Engineer: The target is a DUF4136 domain-containing protein from Bacteria.
Target sequence: MHLRLWLAAWVLLAATSCAPPPEPVPYAAGTRPASALGLVRVTWDRGTRPDAFCMPDIGEDIDYHLRLGLKQRGYQVTRVSVPPLDNSFAPDPVAGWSPEQLFHQAPGIDRILRVRVVEYLDASLCDTDRNGGASRSLDITAEAEVFDRYRPEPVWHTRQRCSVLAGSPSETVRLCVTDLTHAIWQRLPRATD
Starting binder: SHEEAERKFRRALRKRIRQAREALKDGDLSRRERREIEARLKRYLKFQKMTYDEWLRFRNGLR

Co-folded model of the target and the binder:
Amino acid sequence: MHLRLWLAAWVLLAATSCAPPPEPVPYAAGTRPASALGLVRVTWDRGTRPDAFCMPDIGEDIDYHLRLGLKQRGYQVTRVSVPPLDNSFAPDPVAGWSPEQLFHQAPGIDRILRVRVVEYLDASLCDTDRNGGASRSLDITAEAEVFDRYRPEPVWHTRQRCSVLAGSPSETVRLCVTDLTHAIWQRLPRATD
Amino acid sequence: SHEEAERKFRRALRKRIRQAREALKDGDLSRRERREIEARLKRYLKFQKMTYDEWLRFRNGLR
Repeated sequence: MHLRLWLAAWVLLAATSCAPPPEPVPYAAGTRPASALGLVRVTWDRGTRPDAFCMPDIGEDIDYHLRLGLKQRGYQVTRVSVPPLDNSFAPDPVAGWSPEQLFHQAPGIDRILRVRVVEYLDASLCDTDRNGGASRSLDITAEAEVFDRYRPEPVWHTRQRCSVLAGSPSETVRLCVTDLTHAIWQRLPRATD
Repeated sequence: SHEEAERKFRRALRKRIRQAREALKDGDLSRRERREIEARLKRYLKFQKMTYDEWLRFRNGLR
């Protein structure tokens, strides 16, 4: 009796909670095994820069959650040293770098993950006084690529999006960053695979 | 300290205002890009008129 009720509860929770996780996207055929992975800070295509004064940590939050998820996938993650973003109104200088330029900054690293924000839209994230319960929204689209030092083309790619509507600015950002980064790293093969 | 945190806030805000004004001098801005920069600048000028305690209450409301 209890076993059947437990199984029924489990099935109902799974059906109401989420769809099954997507299968990881395999690396391109012939890709060498590697557990060391360079991580580039998230880069921002033209016109996608968030308001750094109201949302000062959104890029750092993305980087943090990616690093944690990659470690859960078994990768040894090393930060690739690139110029910081000091002016939120200037183009991100790293967004246009080639894989060769990235690897030049990462001696001893043969595989690099780069995440580019290609679309960014927000509403009401700098507004603390909302009459009538107006919601906050955030939409981020990102392209993620893994490059191998010895291959001319990316060995892995995904395009992912978060789209969140929530009641507070911080909750909206947290949910969107979590959803976006989770969608990216759960599609990456485990380092042992 | 509270005083050091306020000085850091005022410096960061002045920096953002200068950067926004400099960005508006770019003749190659699209209409959308210009409107976005102008909206951010207007917001920063509003923050500049706040006391530091008002700013802290605003920031906590973003949570």
Every structure here is computed, and the binding outcomes are predictions derived from those structures, not measurements. The first design carries Q19R/R40A, both on the binder. Position 19 is on helix 1 and position 40 on helix 2. How does it compare with the start?

Analyst: It is predicted to be harmful, so the start remains the incumbent. Q19's side chain hydrogen-bonds to the backbone of target D86 and lies against N87 and F89; R19 loses that bond and rests on S88 and F89. R40's side chain bonds to the backbone of target R49 and P50, while A40 keeps only F89. Alanine is probably too short and nonpolar to replace arginine here, though the two swaps are not separated.

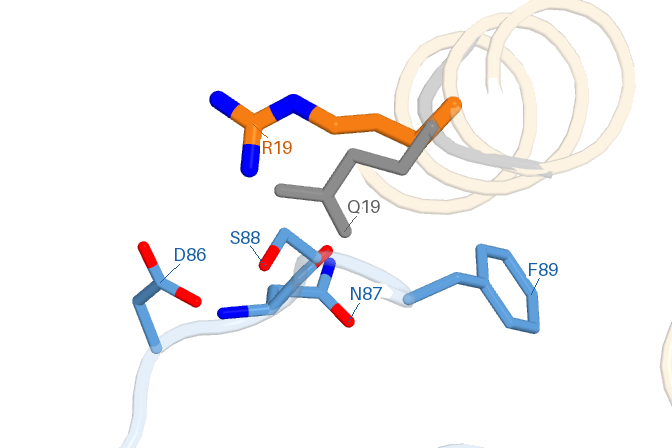
Close-up of Q19R, with the old side chain in gray, the new one in orange and target residues D86, N87, S88 and F89 in blue. In every panel, a dashed line is a polar contact in that particular model; the description keeps to bonds found in a majority of the models.

Engineer: Still from the start, the next design is R16E/F58W. One swap reverses a charge on helix 1; the other enlarges an aromatic on helix 3. What happens?

Analyst: This pair is predicted to be helpful and becomes the incumbent. R16 lies against target F53; E16 keeps that contact, adds A52 and hydrogen-bonds to S88. F58 touches target C126 and T128, whereas W58 covers C54 and T128. Nearby, the side chain of binder R43 gains a hydrogen bond to the backbone of C126. A plausible reason is that the shorter acid suits the polar S88, but either swap could carry the gain.

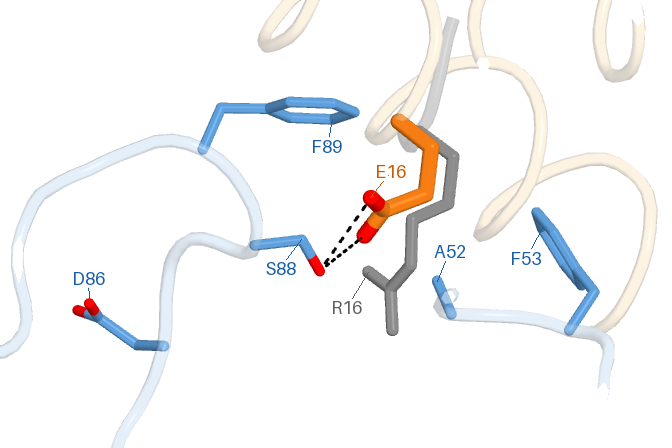
Close-up of R16E, with target residues A52, F53, D86, S88 and F89.

Engineer: On that incumbent, R40F/W58F puts an aromatic at 40 and trims the one at 58. Does it hold up?

Analyst: No, it is predicted to be harmful, and the incumbent stays. F40 lies against target P50, D51 and F89, but R40's hydrogen bonds to the backbone of R49 and P50 disappear. F58 still reaches C54 and T128. Binder R43 loses its bond to the C126 backbone, and Y44 loses one to D51. The likely cost at 40 is polarity: phenylalanine's side chain cannot make the lost hydrogen bonds.

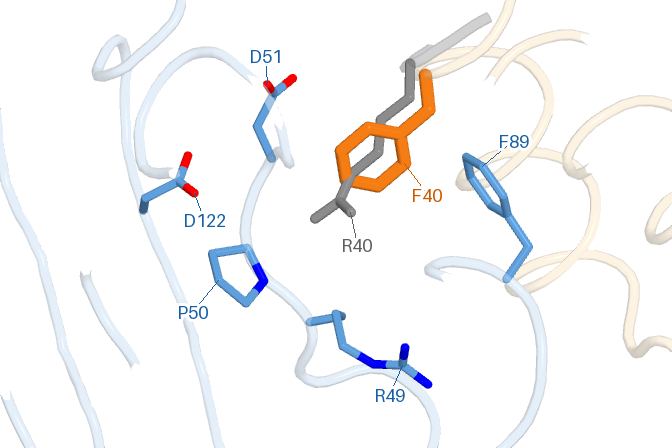
Close-up of R40F, with target residues R49, P50, D51, F89 and D122.

Engineer: Now E16A/E36D. Position 16 becomes small and neutral, and the acid at 36 on helix 2 gets shorter. What is the verdict?

Analyst: Strongly harmful, by prediction; the incumbent stands. A16 still meets target F53 but gives up A52 and the hydrogen bond to S88. E36 has only a slight contact with target G47, and D36 has none that lasts. Y44 also loses its bond to the backbone of A52. The missing polar group at 16 may matter most, since 36 had little to lose, but the design doesn't isolate it.

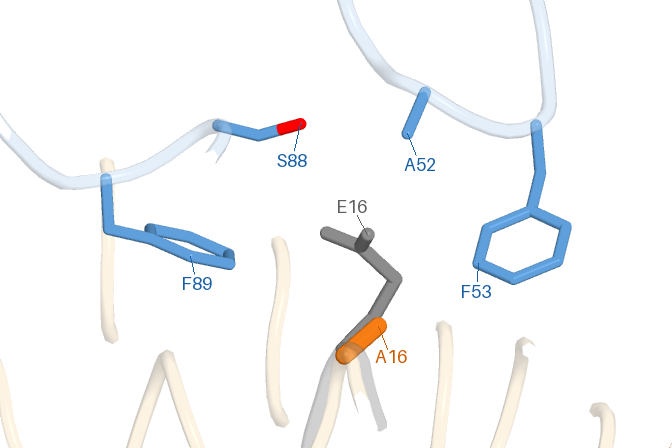
Close-up of E16A, with target residues A52, F53, S88 and F89.

Engineer: Next is Q19E/W58F, again on the incumbent. The first swap adds a negative charge, and the second shrinks the aromatic at 58.

Analyst: That design is predicted to be harmful, so nothing is carried forward. E19 keeps Q19's contacts with target N87 and F89, and F58 keeps C54 and T128. The recorded losses lie elsewhere: R43 no longer touches T128, and L62 no longer touches M55. These contacts don't settle the cause. Phenylalanine's smaller ring may fill the site less well, but that is only an inference.

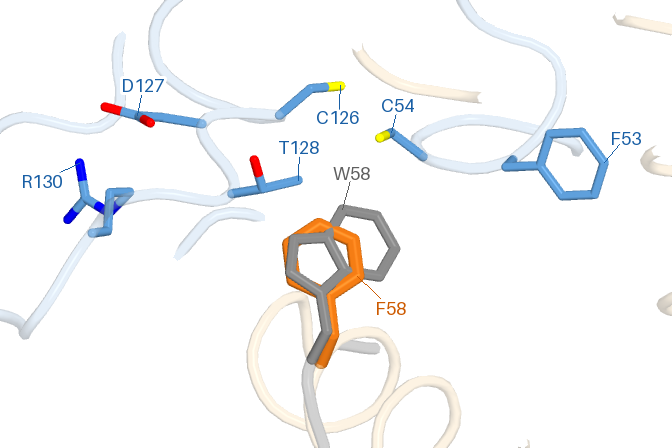
Close-up of W58F, with target residues F53, C54, C126, D127, T128 and R130.

Engineer: What about A23G/R43K? One removes a methyl group from helix 1, while the other keeps the positive charge on helix 2.

Analyst: The predicted effect is harmful, and large; the incumbent stays. A23 rests on target F89, and G23 has no steady contact. K43 retains the salt bridge with D51 and the contact with T128, but loses both the hydrogen bond to the C126 backbone and the contact with C126 itself. Charge alone therefore seems insufficient at 43, although the loss at 23 may contribute.

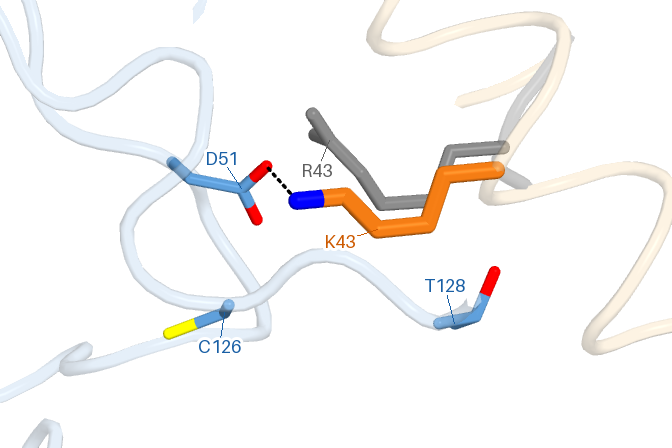
Close-up of R43K, with target residues D51, C126 and T128.

Engineer: K46S/L62K removes a positive charge from helix 2 and places one on helix 3. Does the trade work?

Analyst: It is predicted to be harmful, leaving the incumbent in place. K46 forms a salt bridge with target D129, while S46 only grazes T128. L62 covers C54, M55 and P169, and its backbone hydrogen-bonds with that of S170; K62 keeps only P169. A charged side chain probably fits this largely nonpolar contact poorly, but the lost salt bridge at 46 is a second candidate.

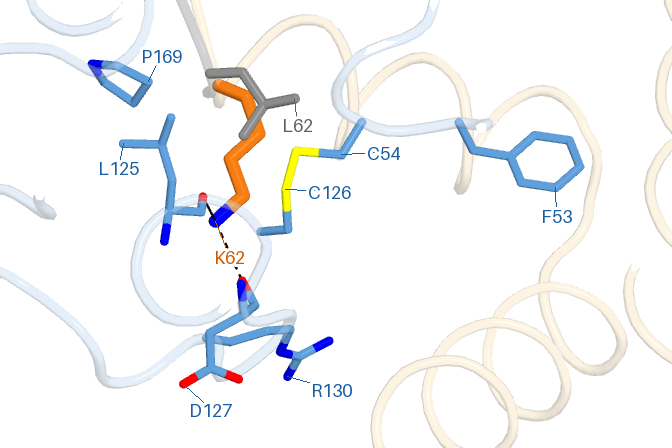
Close-up of L62K, with target residues F53, C54, L125, C126, D127, R130 and P169.

Engineer: Then A23K/D26Y/R32P, three swaps around the end of helix 1 and the start of helix 2. How do they fare together?

Analyst: Together they are predicted to be harmful, and the incumbent holds. K23 still lies against target F89. D26 and R32 begin with slight contacts to R46 and G47, and Y26 and P32 have no steady ones. E16 gains contacts with N87 and S88, but K15 loses its hydrogen bond to the D86 backbone and L62 loses M55. With gains and losses mixed, the contacts don't identify a culprit.

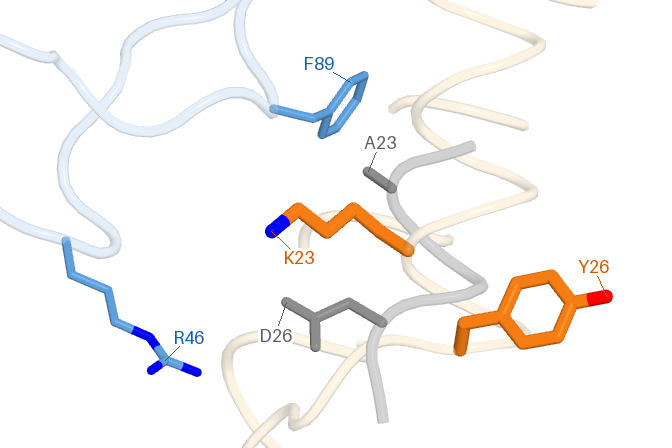
Close-up of A23K and D26Y, with target residues R46 and F89.

Engineer: A20G/R59Y, then: a smaller residue on helix 1, and an aromatic in place of a charge on helix 3.

Analyst: Helpful, according to the prediction, so these swaps join R16E/F58W in the incumbent. G20 touches target F89 only lightly, where A20 rested on it. R59 grazes F53, C54 and P56; Y59 settles against P56. E16 also gains N87 and a side-chain hydrogen bond to the S88 backbone. The tyrosine ring may suit the proline better than a charged chain, but the two swaps are untested apart.

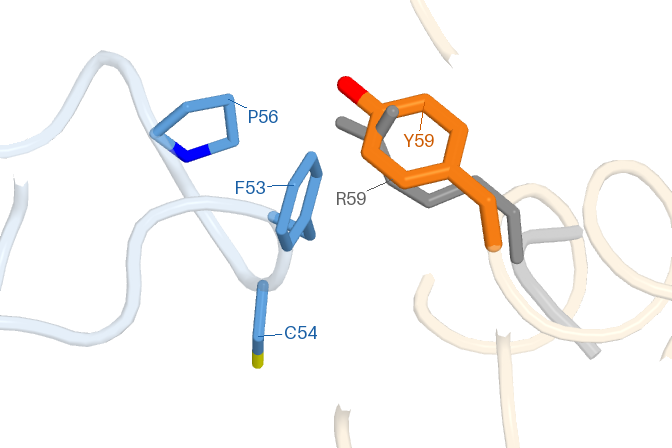
Close-up of R59Y, with target residues F53, C54 and P56.

Engineer: From the new incumbent, D28S/R32F changes the loop before helix 2 and that helix's early part. Any effect?

Analyst: It is predicted to be harmless, with no clear change, and the incumbent is kept. S28 grazes target R46 just as D28 did. R32 has a slight contact with L121, and F32 has no steady one. Both positions probably sit too far out to matter much in this pairing.

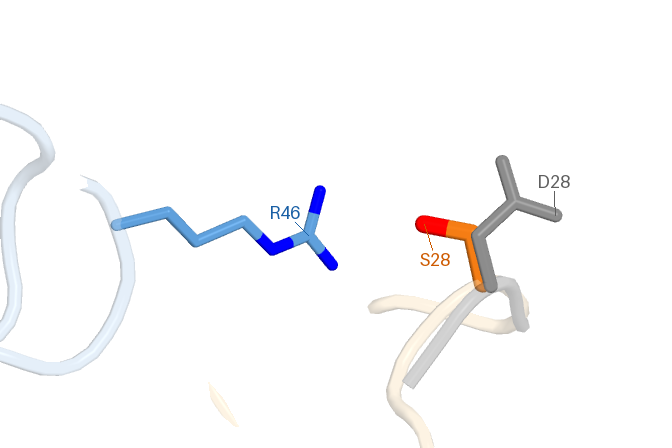
Close-up of D28S, with target residue R46.

Engineer: E16K/Y44N/R63S touches helix 1, helix 2 and the tail. What does the prediction say?

Analyst: Strongly harmful; the incumbent remains. The binder's pose shifts. K16 keeps target F53 and a hydrogen bond to S88, but loses A52, N87 and the S88 backbone bond. Y44 lies against D51, F53 and F89 and bonds to D51, S88 and the A52 backbone; N44 only grazes the first three. S63 loses the tail's backbone bond to S170. Asparagine lacks tyrosine's broad ring, a likely part of the cost.

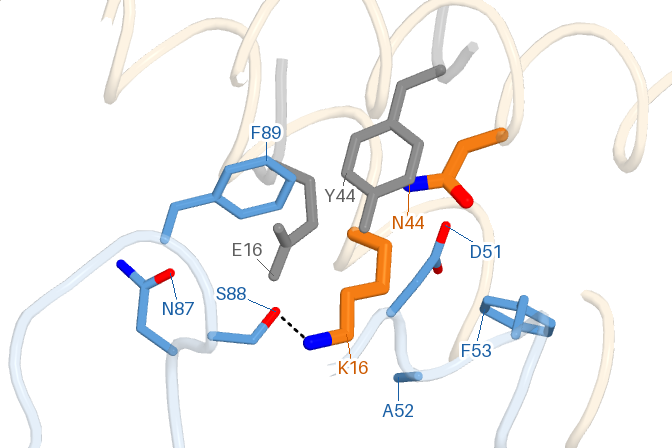
Close-up of E16K and Y44N, with target residues D51, A52, F53, N87, S88 and F89.

Engineer: With G20V/L62H, helix 1 regains bulk and helix 3 gets a polar ring. Does either compensate for the other?

Analyst: The pair is predicted to be strongly harmful, and the incumbent stays. V20 rests on target F89 more firmly than G20. H62 gains a hydrogen bond to the D127 backbone but gives up C54, M55, P169 and the backbone pairing with S170. R40 also loses its bonds to S88. A polar ring is probably a poor stand-in for leucine here, though V20 may share the blame.

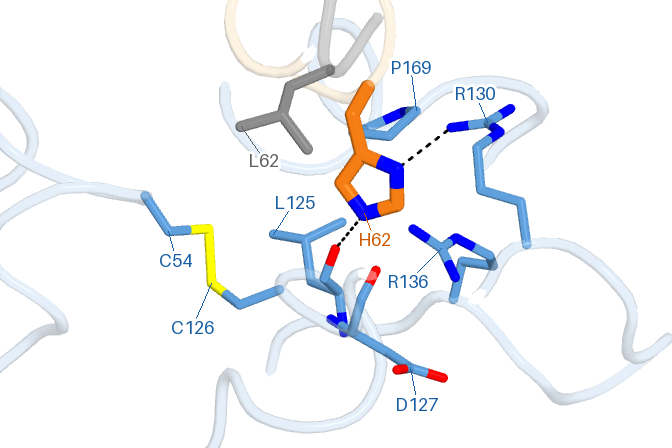
Close-up of L62H, with target residues C54, L125, C126, D127, R130, R136 and P169.

Engineer: K15L/I37T/R40N swaps one residue on helix 1 and two on helix 2. Where does that leave the design?

Analyst: Well behind the incumbent, which is retained: the trio is predicted to be strongly harmful. K15's salt bridge with target D86 vanishes, since L15 makes no steady contact. T37 keeps F89. R40 hydrogen-bonds to S88 and to the backbone of R49 and S88, while N40 keeps only F89. The loss of charge at both 15 and 40 is a reasonable explanation.

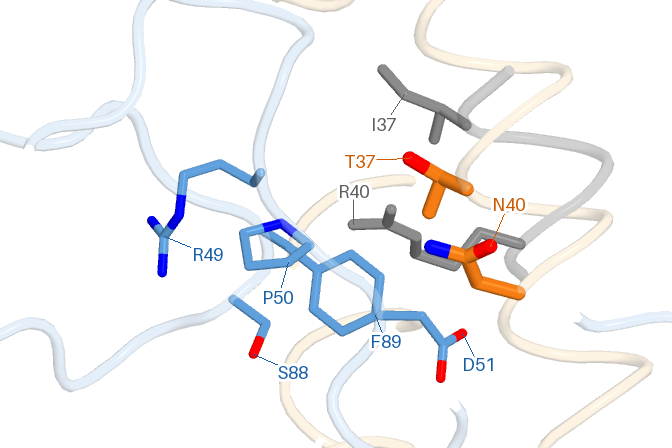
Close-up of R40N and I37T, with target residues R49, P50, D51, S88 and F89.

Engineer: K15Y/E36S/K46T tries an aromatic at 15 and small polar residues at 36 and 46, all on the same incumbent.

Analyst: This one is predicted to be helpful, and its three swaps are carried forward. K15's salt bridge with target D86 gives way to a hydrogen bond from Y15, which also lies against D86 and N87. S36 loses a slight contact with G47. T46 only grazes T128, giving up K46's hydrogen bond there and its salt bridge with D129. Y15's added surface may outweigh those losses, but no variant isolates it.

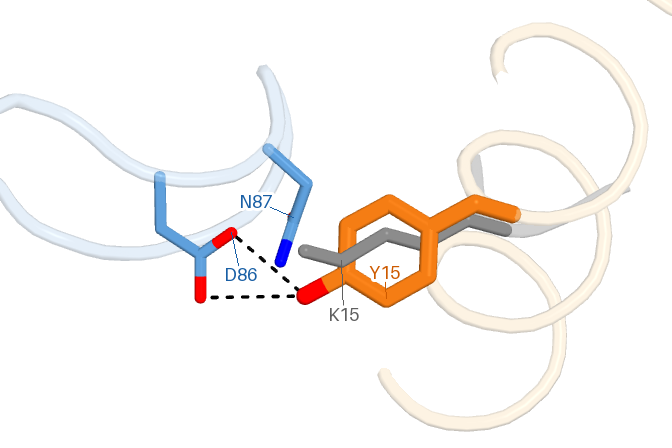
Close-up of K15Y, with target residues D86 and N87.

Engineer: And R40E/R43E/L62F, which reverses two charges on helix 2 and puts an aromatic at 62?

Analyst: Strongly harmful by prediction, so the incumbent stands. The model no longer places the binder reliably, and the new side chains' contacts cannot be read. Before the swaps, R43 pairs with target D51, R40 bonds to the backbone of R49 and S88, and L62 covers C54, M55 and P169. An acid at 43 would probably repel D51, but the three effects cannot be separated.

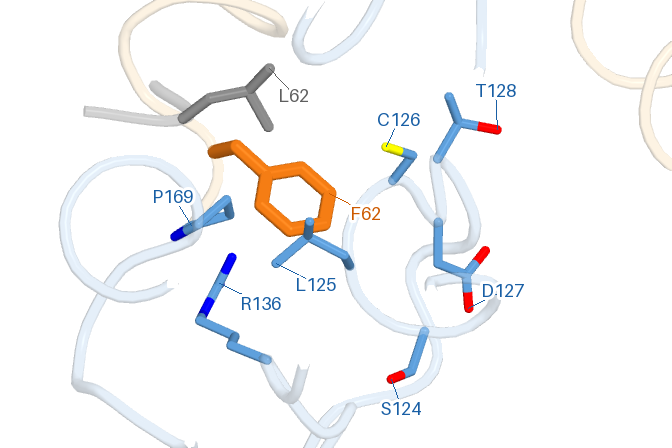
Close-up of L62F laid onto the earlier design's pose, with target residues S124, L125, C126, D127, T128, R136 and P169.

Engineer: Which design is the overall best, and how far is it from the start?

Analyst: It is the incumbent carrying R16E/F58W, A20G/R59Y and K15Y/E36S/K46T, and its predicted improvement over the start is large.
Final binder: SHEEAERKFRRALRYEIRQGREALKDGDLSRRERRSIEARLKRYLTFQKMTYDEWLRWYNGLR

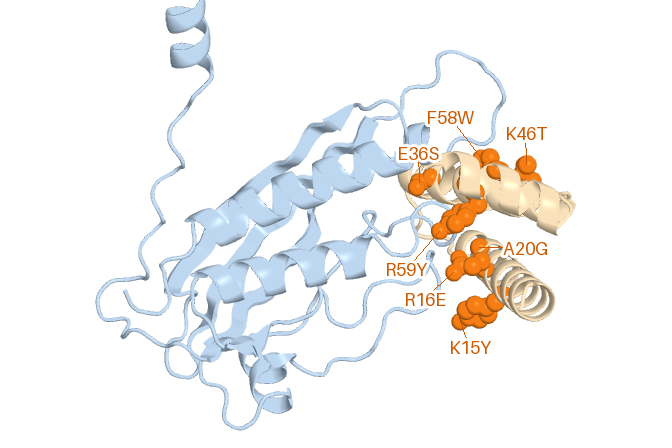
The whole final complex, with the target in pale blue, the binder in pale orange and the side chains that differ from the start as orange spheres.

Engineer: So what does this target want from a binder?

Analyst: The predictions favor a greasy center with polar anchors around it. Target F53 is the hub, met by binder F9, A12, L13, F47 and W55, none of which is tested by a swap. On helix 1, they favor glutamate at 16, beside S88, over arginine, alanine or lysine, and tyrosine at 15, beside D86, over lysine or leucine.

On helix 2, arginine at 40 and 43 looks valuable. Alanine, phenylalanine, asparagine and glutamate at 40 all appear in losing designs, as do lysine and glutamate at 43. Y44 is worth keeping for its ring and hydrogen bonds.

On helix 3, leucine at 62 suits C54, M55 and P169; lysine, histidine and phenylalanine there all accompany losses. Tryptophan at 58 and tyrosine at 59 belong to improved designs, and both designs with phenylalanine back at 58 fall behind.

The things to avoid are an acid facing D51, a charge in the leucine's place at 62, and a short side chain where arginine reaches the target's backbone. The edge is more forgiving: D28S/R32F changes little, and 36 and 46 accept small polar residues in the final combination. Because every design combines swaps, these are leanings for each position, not isolated effects.